Student: What is the starting design, and how does it sit on its target?

Tutor: It is a 78-residue minibinder against a thermonuclease family protein from Rhodobacterales. Every structure and outcome here is a computed prediction, with no binding measurements behind it.

Student: These are the sequences.

Target: MAARPSEAFFLRPRDYRVIDGDTFKVLAPPAARGERREEAFRIRLYSVNTPEKPKRRGSDETLRKAGIDPHANSPGRQASLLVKAICSGRALFVEPVQGDGGRIVDRYGRLLANVSISGAPGLNFNTERAYALGPYLVRRGYAHPMRGKELPPDVPYAIWQLNRSQKDSYEFTP

Starting binder: SLAEIIKIAAELTGNPKIILFVETVLEQEPTPEIRAELYMKLVKAGLADFLEKAMDAEEGSDKTYEEIAEEWKKEKAQ

Here is the predicted structure of the unmutated complex.
Amino acid sequence: MAARPSEAFFLRPRDYRVIDGDTFKVLAPPAARGERREEAFRIRLYSVNTPEKPKRRGSDETLRKAGIDPHANSPGRQASLLVKAICSGRALFVEPVQGDGGRIVDRYGRLLANVSISGAPGLNFNTERAYALGPYLVRRGYAHPMRGKELPPDVPYAIWQLNRSQKDSYEFTP
Amino acid sequence: SLAEIIKIAAELTGNPKIILFVETVLEQEPTPEIRAELYMKLVKAGLADFLEKAMDAEEGSDKTYEEIAEEWKKEKAQ
């Protein structure tokens, strides 16, 4: 399918899905109108880990017999639900990052990237009050920084630069 | 929409203070941070299953949020 981008790009709200607190699925254009969209690739947040969600296989009764509460509100579930809520209806700004060995993908083929959340709902990315997801999750206690990996700032330079350029265009200074 | 999902989840708590608080905050067009705090309070108040199903329905379910809420109530009653 499509090659993984090596430069920064935007995702519209319907072009991605949240898989868990640190992983997104990017959807390919549908092959025909009305058809289910296939996964093009996945994005892995650079430099942070959220807790894993329990795997839910089998009936609730089977899981309970194995000592697994299928309705538990685990830290991983909470991180996943928070990210879904934050991202709902909002565009994303994705900045691929080179990992170990200079590659932009991990060993599972996921694009390594910093992801920023649009400041407003809508199809277009709004730079006002936009922020990086990874540092936010760490600050809220839903993710841990990975050892040896640099966290982006709360407002990445690219977003700060776009936001300042917009303000300079409209700003009236006495 | 997320605001509609949050409002319905608040109603499912059956707590008049929570319902009024959520309606008041949503009318003021909350910041993303405040909206996330509302959502996570409801997740922690026992509505995680409803919220998860309602958010997943945005991705292509035939069910309305009201239908999901009724299913949730039945599951809680056992």

Which parts meet?

Tutor: Mostly the binder's third and fourth helices. Its Tyr39, Met40 and Val43 lie against a target helix carrying Gln78, Leu81, Leu82 and Ala85. Its acidic Asp49, Glu52, Asp56 and Glu59 form salt bridges in a basic region comprising the target's Arg77, Arg56, Lys84 and Arg17.

Student: The binder's Met40 touches the target's Gln78, Leu82 and Tyr142. Any binding penalty from Met40 to Glu?

Tutor: None predicted, and no bonus either. Glu40 forms a salt bridge with the target's Arg140 and a hydrogen bond to Tyr142, which perhaps just offset the lost nonpolar contact. Met40 stays.

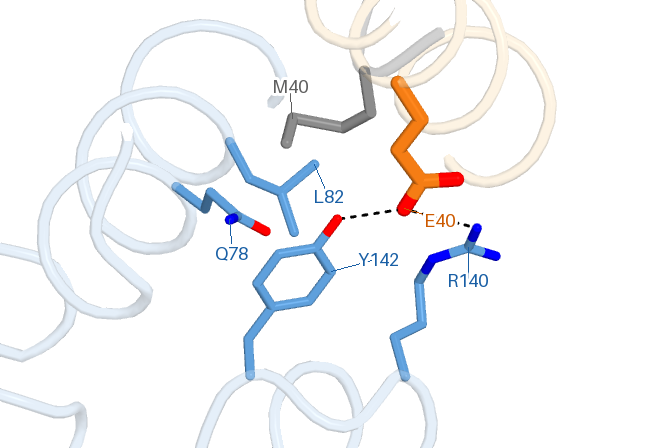
Met40 to Glu near the target's Gln78, Leu82, Arg140 and Tyr142, with the old side chain gray, the new one orange and target residues blue. In every panel, a dashed line is a polar contact in that particular model; a bond that most other predictions lack is treated as absent in the text.

Student: The binder's Glu59 rests against the target's Arg17 in a salt bridge. What does Glu59 to Ser do to binding?

Tutor: Nothing notable; predicted binding holds steady. Ser59 still touches Arg17 and hydrogen-bonds to it, including through the backbone, so the charge seems dispensable. The mutation is not kept.

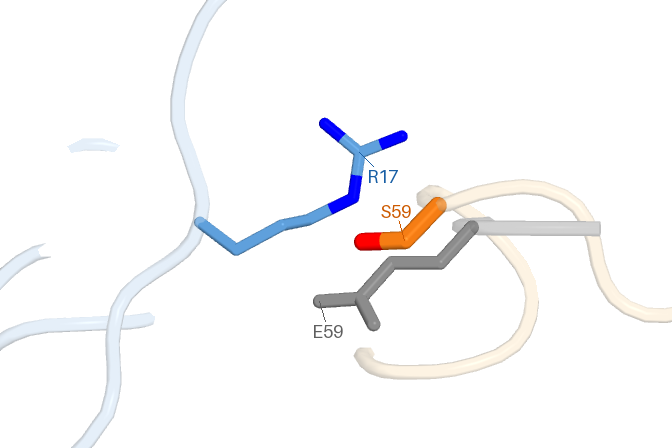
Glu59 to Ser beside the target's Arg17.

Student: The binder's Ala48 only grazes the target's Asn73, Arg77 and Leu81. Would Ala48 to Gly hurt how this binder sticks?

Tutor: Yes, it's predicted to hurt badly, leaving no reliable placement on the target. Such faint contacts don't explain that, but glycine's flexibility may destabilize the fourth helix.

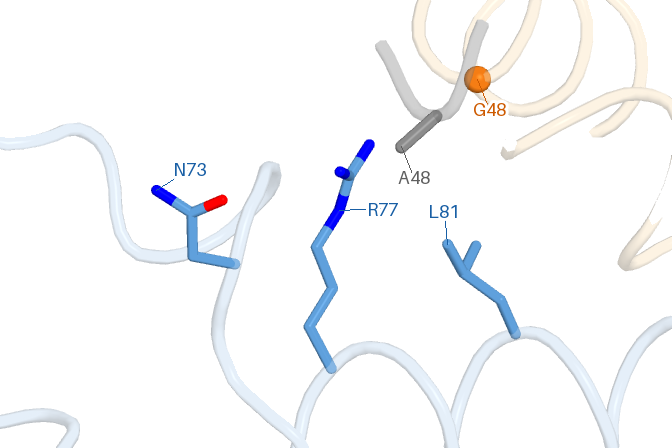
Ala48 to Gly near the target's Asn73, Arg77 and Leu81.

Student: The binder's Pro32 touches the target's Arg90, while its Glu52 bridges to Arg56 and Arg77 and lies against Leu81. True or false: Pro32 to Ile with Glu52 to Leu strengthens binding.

Tutor: False; predicted binding gets much weaker, and the binder's position becomes uncertain. Leucine cannot pair with those arginines, a plausible cause, but this variant cannot separate the two mutations.

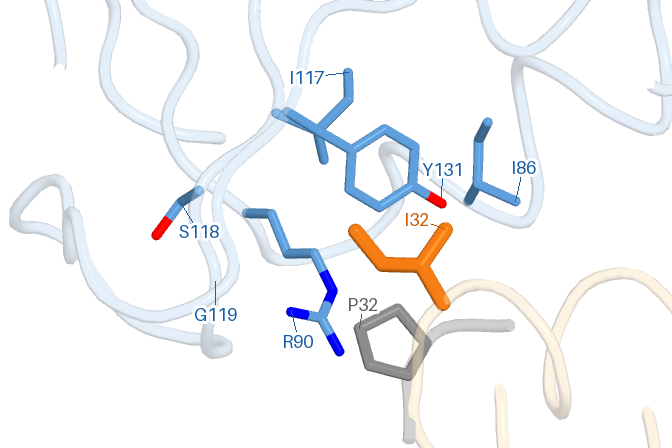
Pro32 to Ile near the target's Ile86, Arg90 and Tyr131.

Student: The binder's Arg35 sits near the target's Arg90, positive beside positive. Would Arg35 to Asp help or hurt?

Tutor: Neither, really, in the prediction. Asp35 hardly reaches Arg90, and the binder's Met55 loses contact with the target's Lys84. The repulsion may cost little, or aspartate may be too short to profit. Arg35 stays.

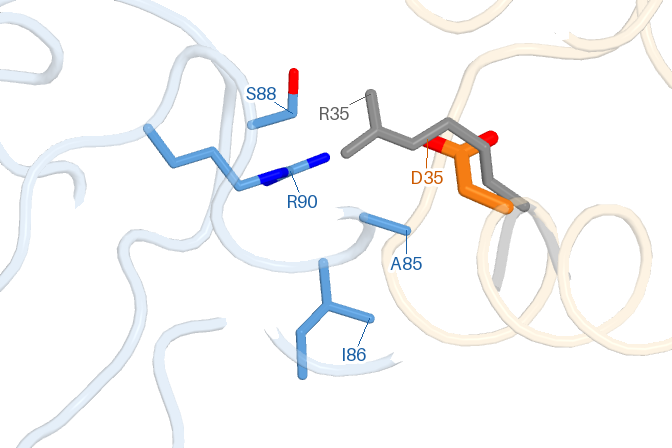
Arg35 to Asp near the target's Ala85, Ile86, Ser88 and Arg90.

Student: Back to the binder's Pro32, against the target's Arg90. Any binding penalty from Pro32 to Arg?

Tutor: None; it's a predicted bonus, and this becomes the best design so far. Arg32 lies against the target's Ile86, Arg90 and Tyr131 and hydrogen-bonds to the backbone of Ser118. The binder's Glu33 gains a hydrogen bond to Tyr131, though its Asp49 loses one to His71. Arginine's reach and hydrogen-bonding tip probably outweigh the like charge of Arg90.

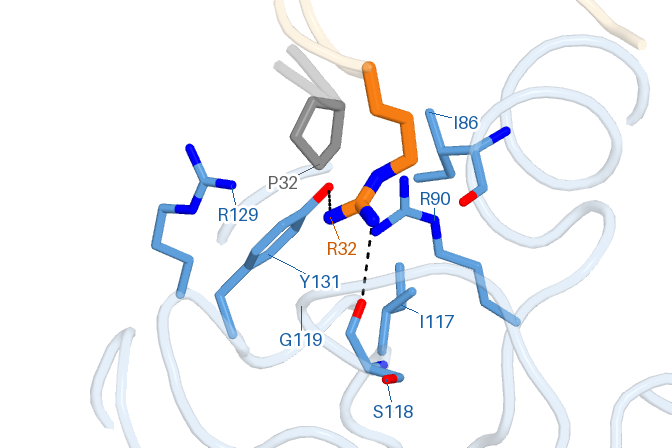
Pro32 to Arg among the target's Ile86, Arg90, Ser118 and Tyr131.

Student: With Arg32 in place, the binder's Asp49 has a salt bridge to the target's Arg77. What does Asp49 to Gln do to binding?

Tutor: It sharply weakens predicted binding, and no dependable binding arrangement emerges. Neutral glutamine cannot make that salt bridge, which may be an anchor.

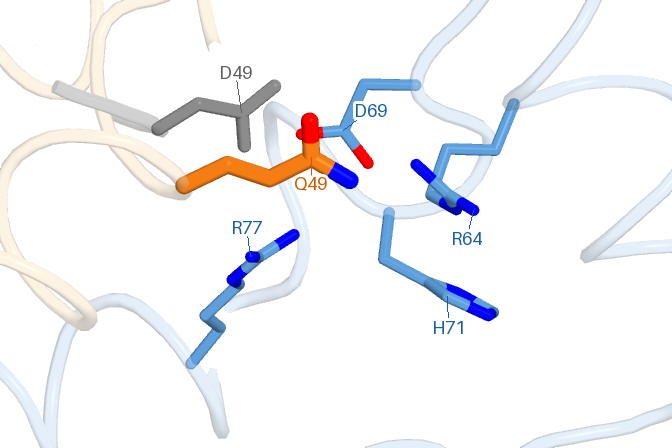
Asp49 to Gln near the target's Arg64, Asp69, His71 and Arg77.

Student: The binder's Glu59 still pairs with the target's Arg17. Would Glu59 to Asp hurt how the binder sticks?

Tutor: No, likely no real effect. Asp59 keeps the contact and salt bridge and adds a backbone hydrogen bond to Arg17. Either acid seems to serve, and Glu59 stays.

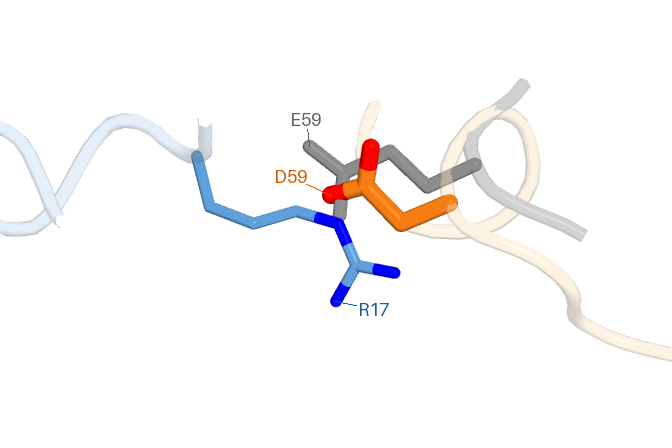
Glu59 to Asp beside the target's Arg17.

Student: Take that same glutamate, paired with the target's Arg17. True or false: Glu59 to Gln strengthens binding.

Tutor: True, predicted binding improves, making this the best design so far. Gln59 rests against Arg17, trading the salt bridge for side-chain and backbone hydrogen bonds. Serine makes similar contacts without a gain, so they aren't the whole explanation; a longer neutral side chain may simply fit better.

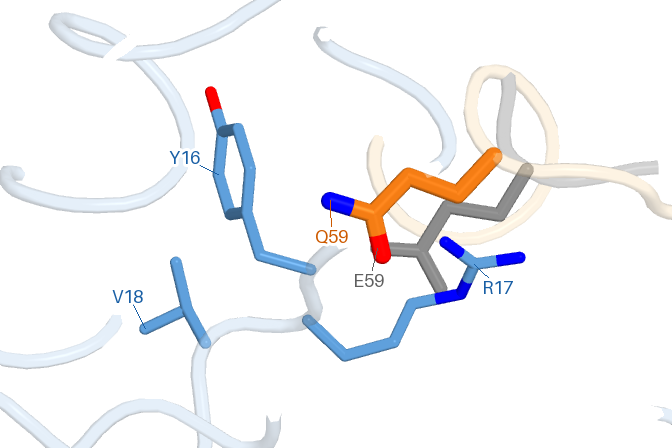
Glu59 to Gln near the target's Tyr16, Arg17 and Val18.

Student: The design now carries Arg32 and Gln59, and its Ala48 just brushes the target's Asn73, Arg77 and Leu81. Would Ala48 to Tyr help or hurt?

Tutor: Hurt, and the predicted loss is large. Tyr48 meets Arg77, but the binder's Met55 comes away from the target's Ala85. In these surroundings, the bulky ring may nudge the fourth helix out of position.

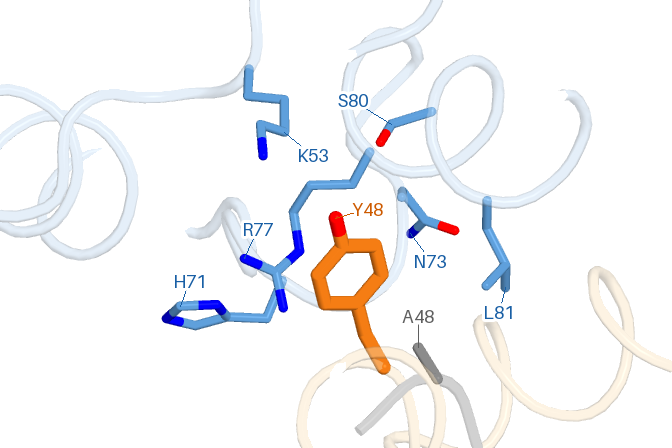
Ala48 to Tyr near the target's Asn73, Arg77 and Leu81.

Student: The binder's Ala48 has those faint contacts, and its Gln59 hydrogen-bonds to the target's Arg17. Any binding penalty from Ala48 to Tyr with Gln59 to Asp?

Tutor: Yes, a heavy predicted penalty, with no trustworthy placement. Tyr48 alone already does badly, and Asp59 gives up the favored glutamine, so both may contribute.

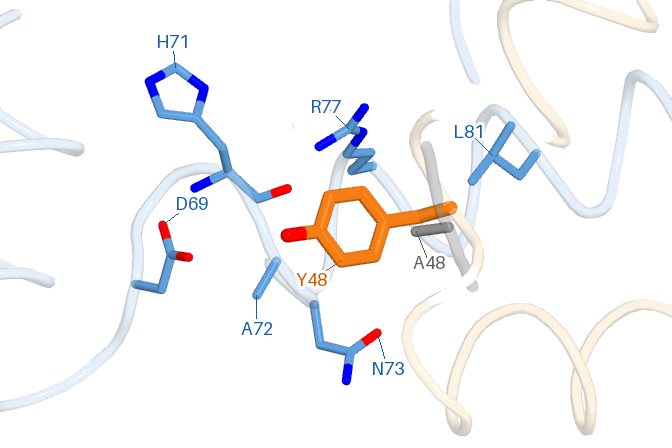
Ala48 to Tyr near the target's His71, Asn73, Arg77 and Leu81.

Student: The binder's Tyr39 covers the target's Leu81 and Ala85. Its Val43 touches Leu81 and makes a backbone hydrogen bond to Asn73. What does Tyr39 to Asn with Val43 to Phe do to binding?

Tutor: It greatly weakens predicted binding. Phe43 reaches the target's Asn73, Arg77, Gln78 and Leu81, but Asn39 scarcely meets Leu81 or Ala85. The binder's Glu52 loses contacts with Leu81 and Lys84, and its Gln59 a hydrogen bond to Arg17. Losing the ring at 39, crowding at 43, or both could be responsible.

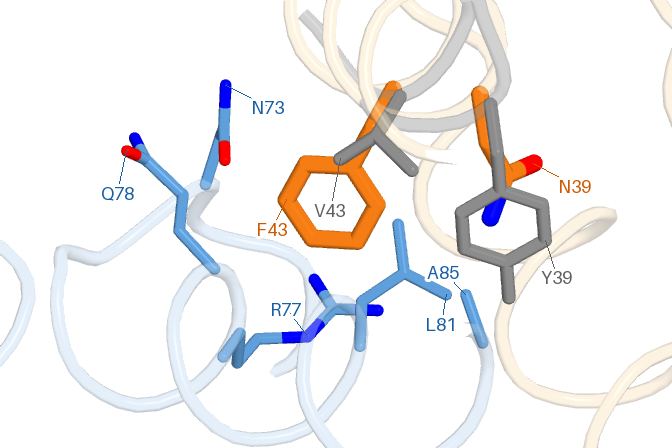
Tyr39 to Asn and Val43 to Phe near the target's Asn73, Arg77, Gln78, Leu81 and Ala85.

Student: The binder's Asp49 still bridges to the target's Arg77. Would Asp49 to Glu hurt how the binder sticks?

Tutor: Yes, it's predicted to hurt a great deal. Glu49 pairs with the target's Arg64 instead, and the binder's Glu33 and Met55 lose their contacts with Ile86 and Ala85, respectively. The charge is unchanged, so length appears to matter too.

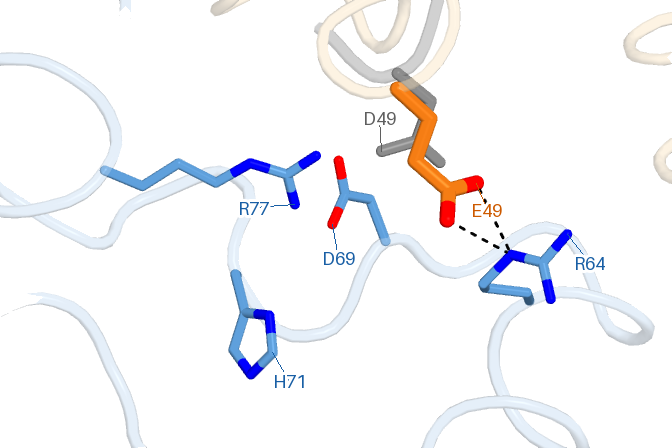
Asp49 to Glu near the target's Arg64, Asp69, His71 and Arg77.

Student: Consider that aspartate again, paired with the target's Arg77, now that the binder has Gln59. True or false: Asp49 to Gln strengthens binding.

Tutor: False; predicted binding again gets much weaker. Gln49 leans on the target's His71 with no bridge to Arg77, while the binder's Glu33 leaves Ile86 and its Met40 leaves Leu81. Losing the pairing seems to unsettle distant contacts.

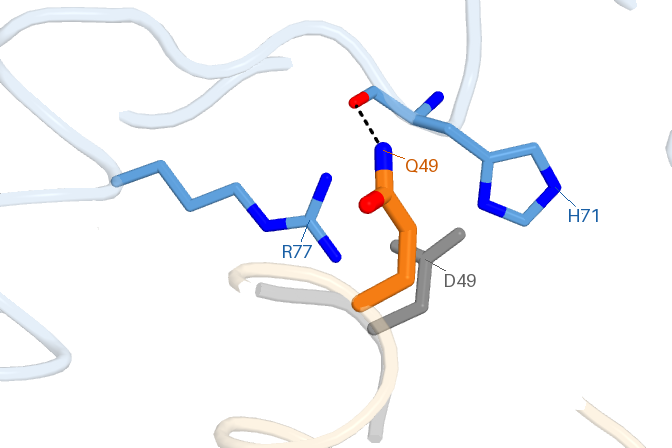
Asp49 to Gln beside the target's His71 and Arg77.

Student: The binder's Val43 touches the target's Leu81, with a backbone hydrogen bond to Asn73. Would Val43 to Ile help or hurt?

Tutor: Hurt, by a wide predicted margin. Ile43 keeps Leu81 but loses the hydrogen bond. The binder's Met40 also parts from Leu81, and its Arg32 and Glu33 from the target's Ile86. Even one extra carbon may pry the third helix away.

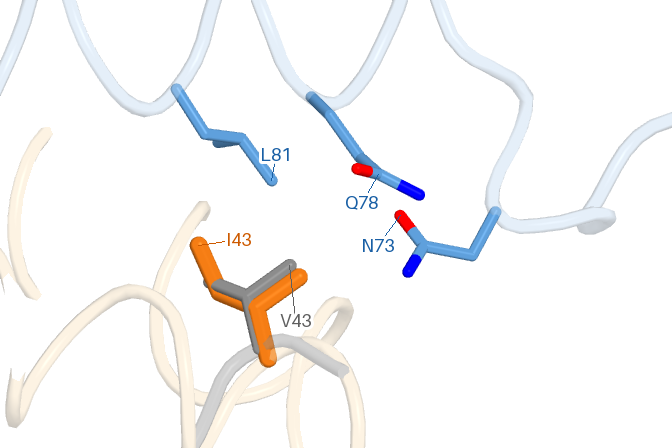
Val43 to Ile near the target's Asn73, Gln78 and Leu81.

Student: The binder's Glu37 bridges to the target's Arg140, and its Asp49 to Arg77. Any binding penalty from Glu37 to Gln with Asp49 to Ser?

Tutor: Yes, a large predicted penalty. Gln37 makes no lasting contact, and Ser49 only skims the target's Asp69 and Arg77. New hydrogen bonds from the binder's Arg32 and Glu33 apparently don't compensate. The loss fits the other Asp49 mutations, though Gln37 may share the blame.

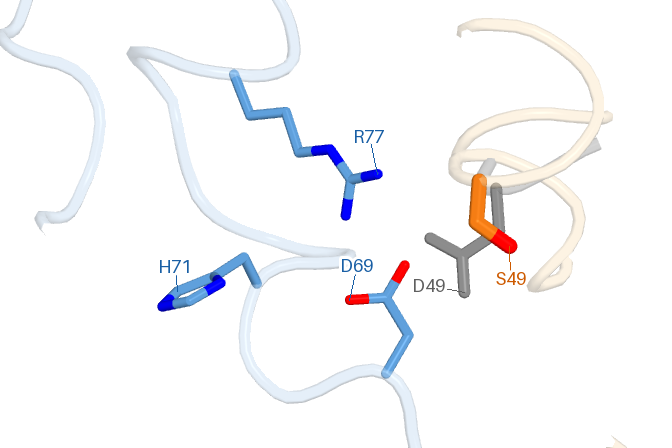
Asp49 to Ser near the target's Asp69, His71 and Arg77.

Student: The binder's Tyr39 lies on the target's Leu81 and Ala85, and its Ala48 grazes Asn73, Arg77 and Leu81. What does Tyr39 to Phe with Ala48 to Tyr do to binding?

Tutor: It strengthens predicted binding, and both mutations are kept. Phe39 retains Leu81 and Ala85, while Tyr48 settles against Asn73 and Arg77. The binder's Arg32 gains a hydrogen bond to the target's Arg129 backbone, though a few contacts elsewhere go, including its Glu52 bridge to Lys84. Since Tyr48 alone hurts, removing the hydroxyl at 39 may let the binder accommodate it. The contacts don't show how, and no variant tests Phe39 alone.

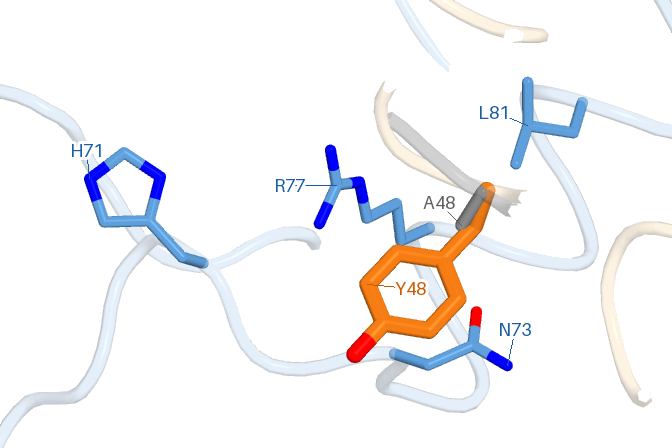
Ala48 to Tyr near the target's His71, Asn73, Arg77 and Leu81.

Student: Which design is best overall?

Tutor: That one, carrying Pro32 to Arg, Tyr39 to Phe, Ala48 to Tyr and Glu59 to Gln. It is predicted to bind far better than the start, with a confidently modelled interface.

Final binder: SLAEIIKIAAELTGNPKIILFVETVLEQEPTREIRAELFMKLVKAGLYDFLEKAMDAEQGSDKTYEEIAEEWKKEKAQ

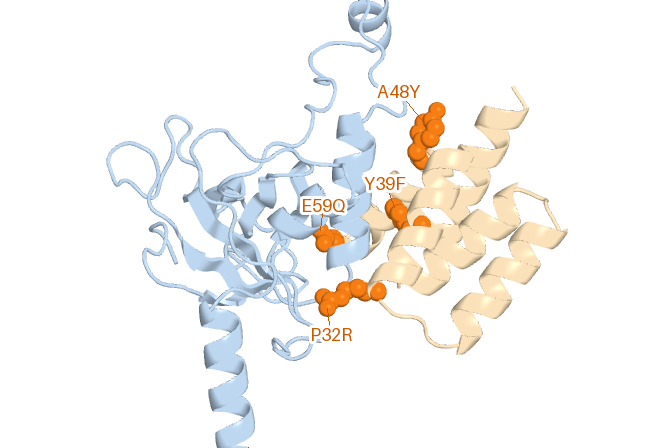
The final complex, with the target pale blue, the binder pale orange and side chains that differ from the start as orange spheres.

Student: So what does this target want from a binder?

Tutor: The predictions favor nonpolar cover for the target's helix around Leu81 and Ala85: an aromatic ring at binder position 39, a compact valine at 43, and methionine at 40, where glutamate does about as well. They favor acids facing the target's Arg77, Arg56 and Lys84, with aspartate specifically at 49; Glu52 and Asp56 supply the other salt bridges, though neither is tested alone.

At the edges, they favor long hydrogen-bonding side chains: arginine at 32, reaching the target's backbone at Ser118 and Arg129, and glutamine at 59, against Arg17. Tyrosine at 48 is favored only alongside Phe39.

They argue against replacing Asp49, even with glutamate, enlarging Val43, putting glycine at 48, or placing Tyr48 with Tyr39 still present.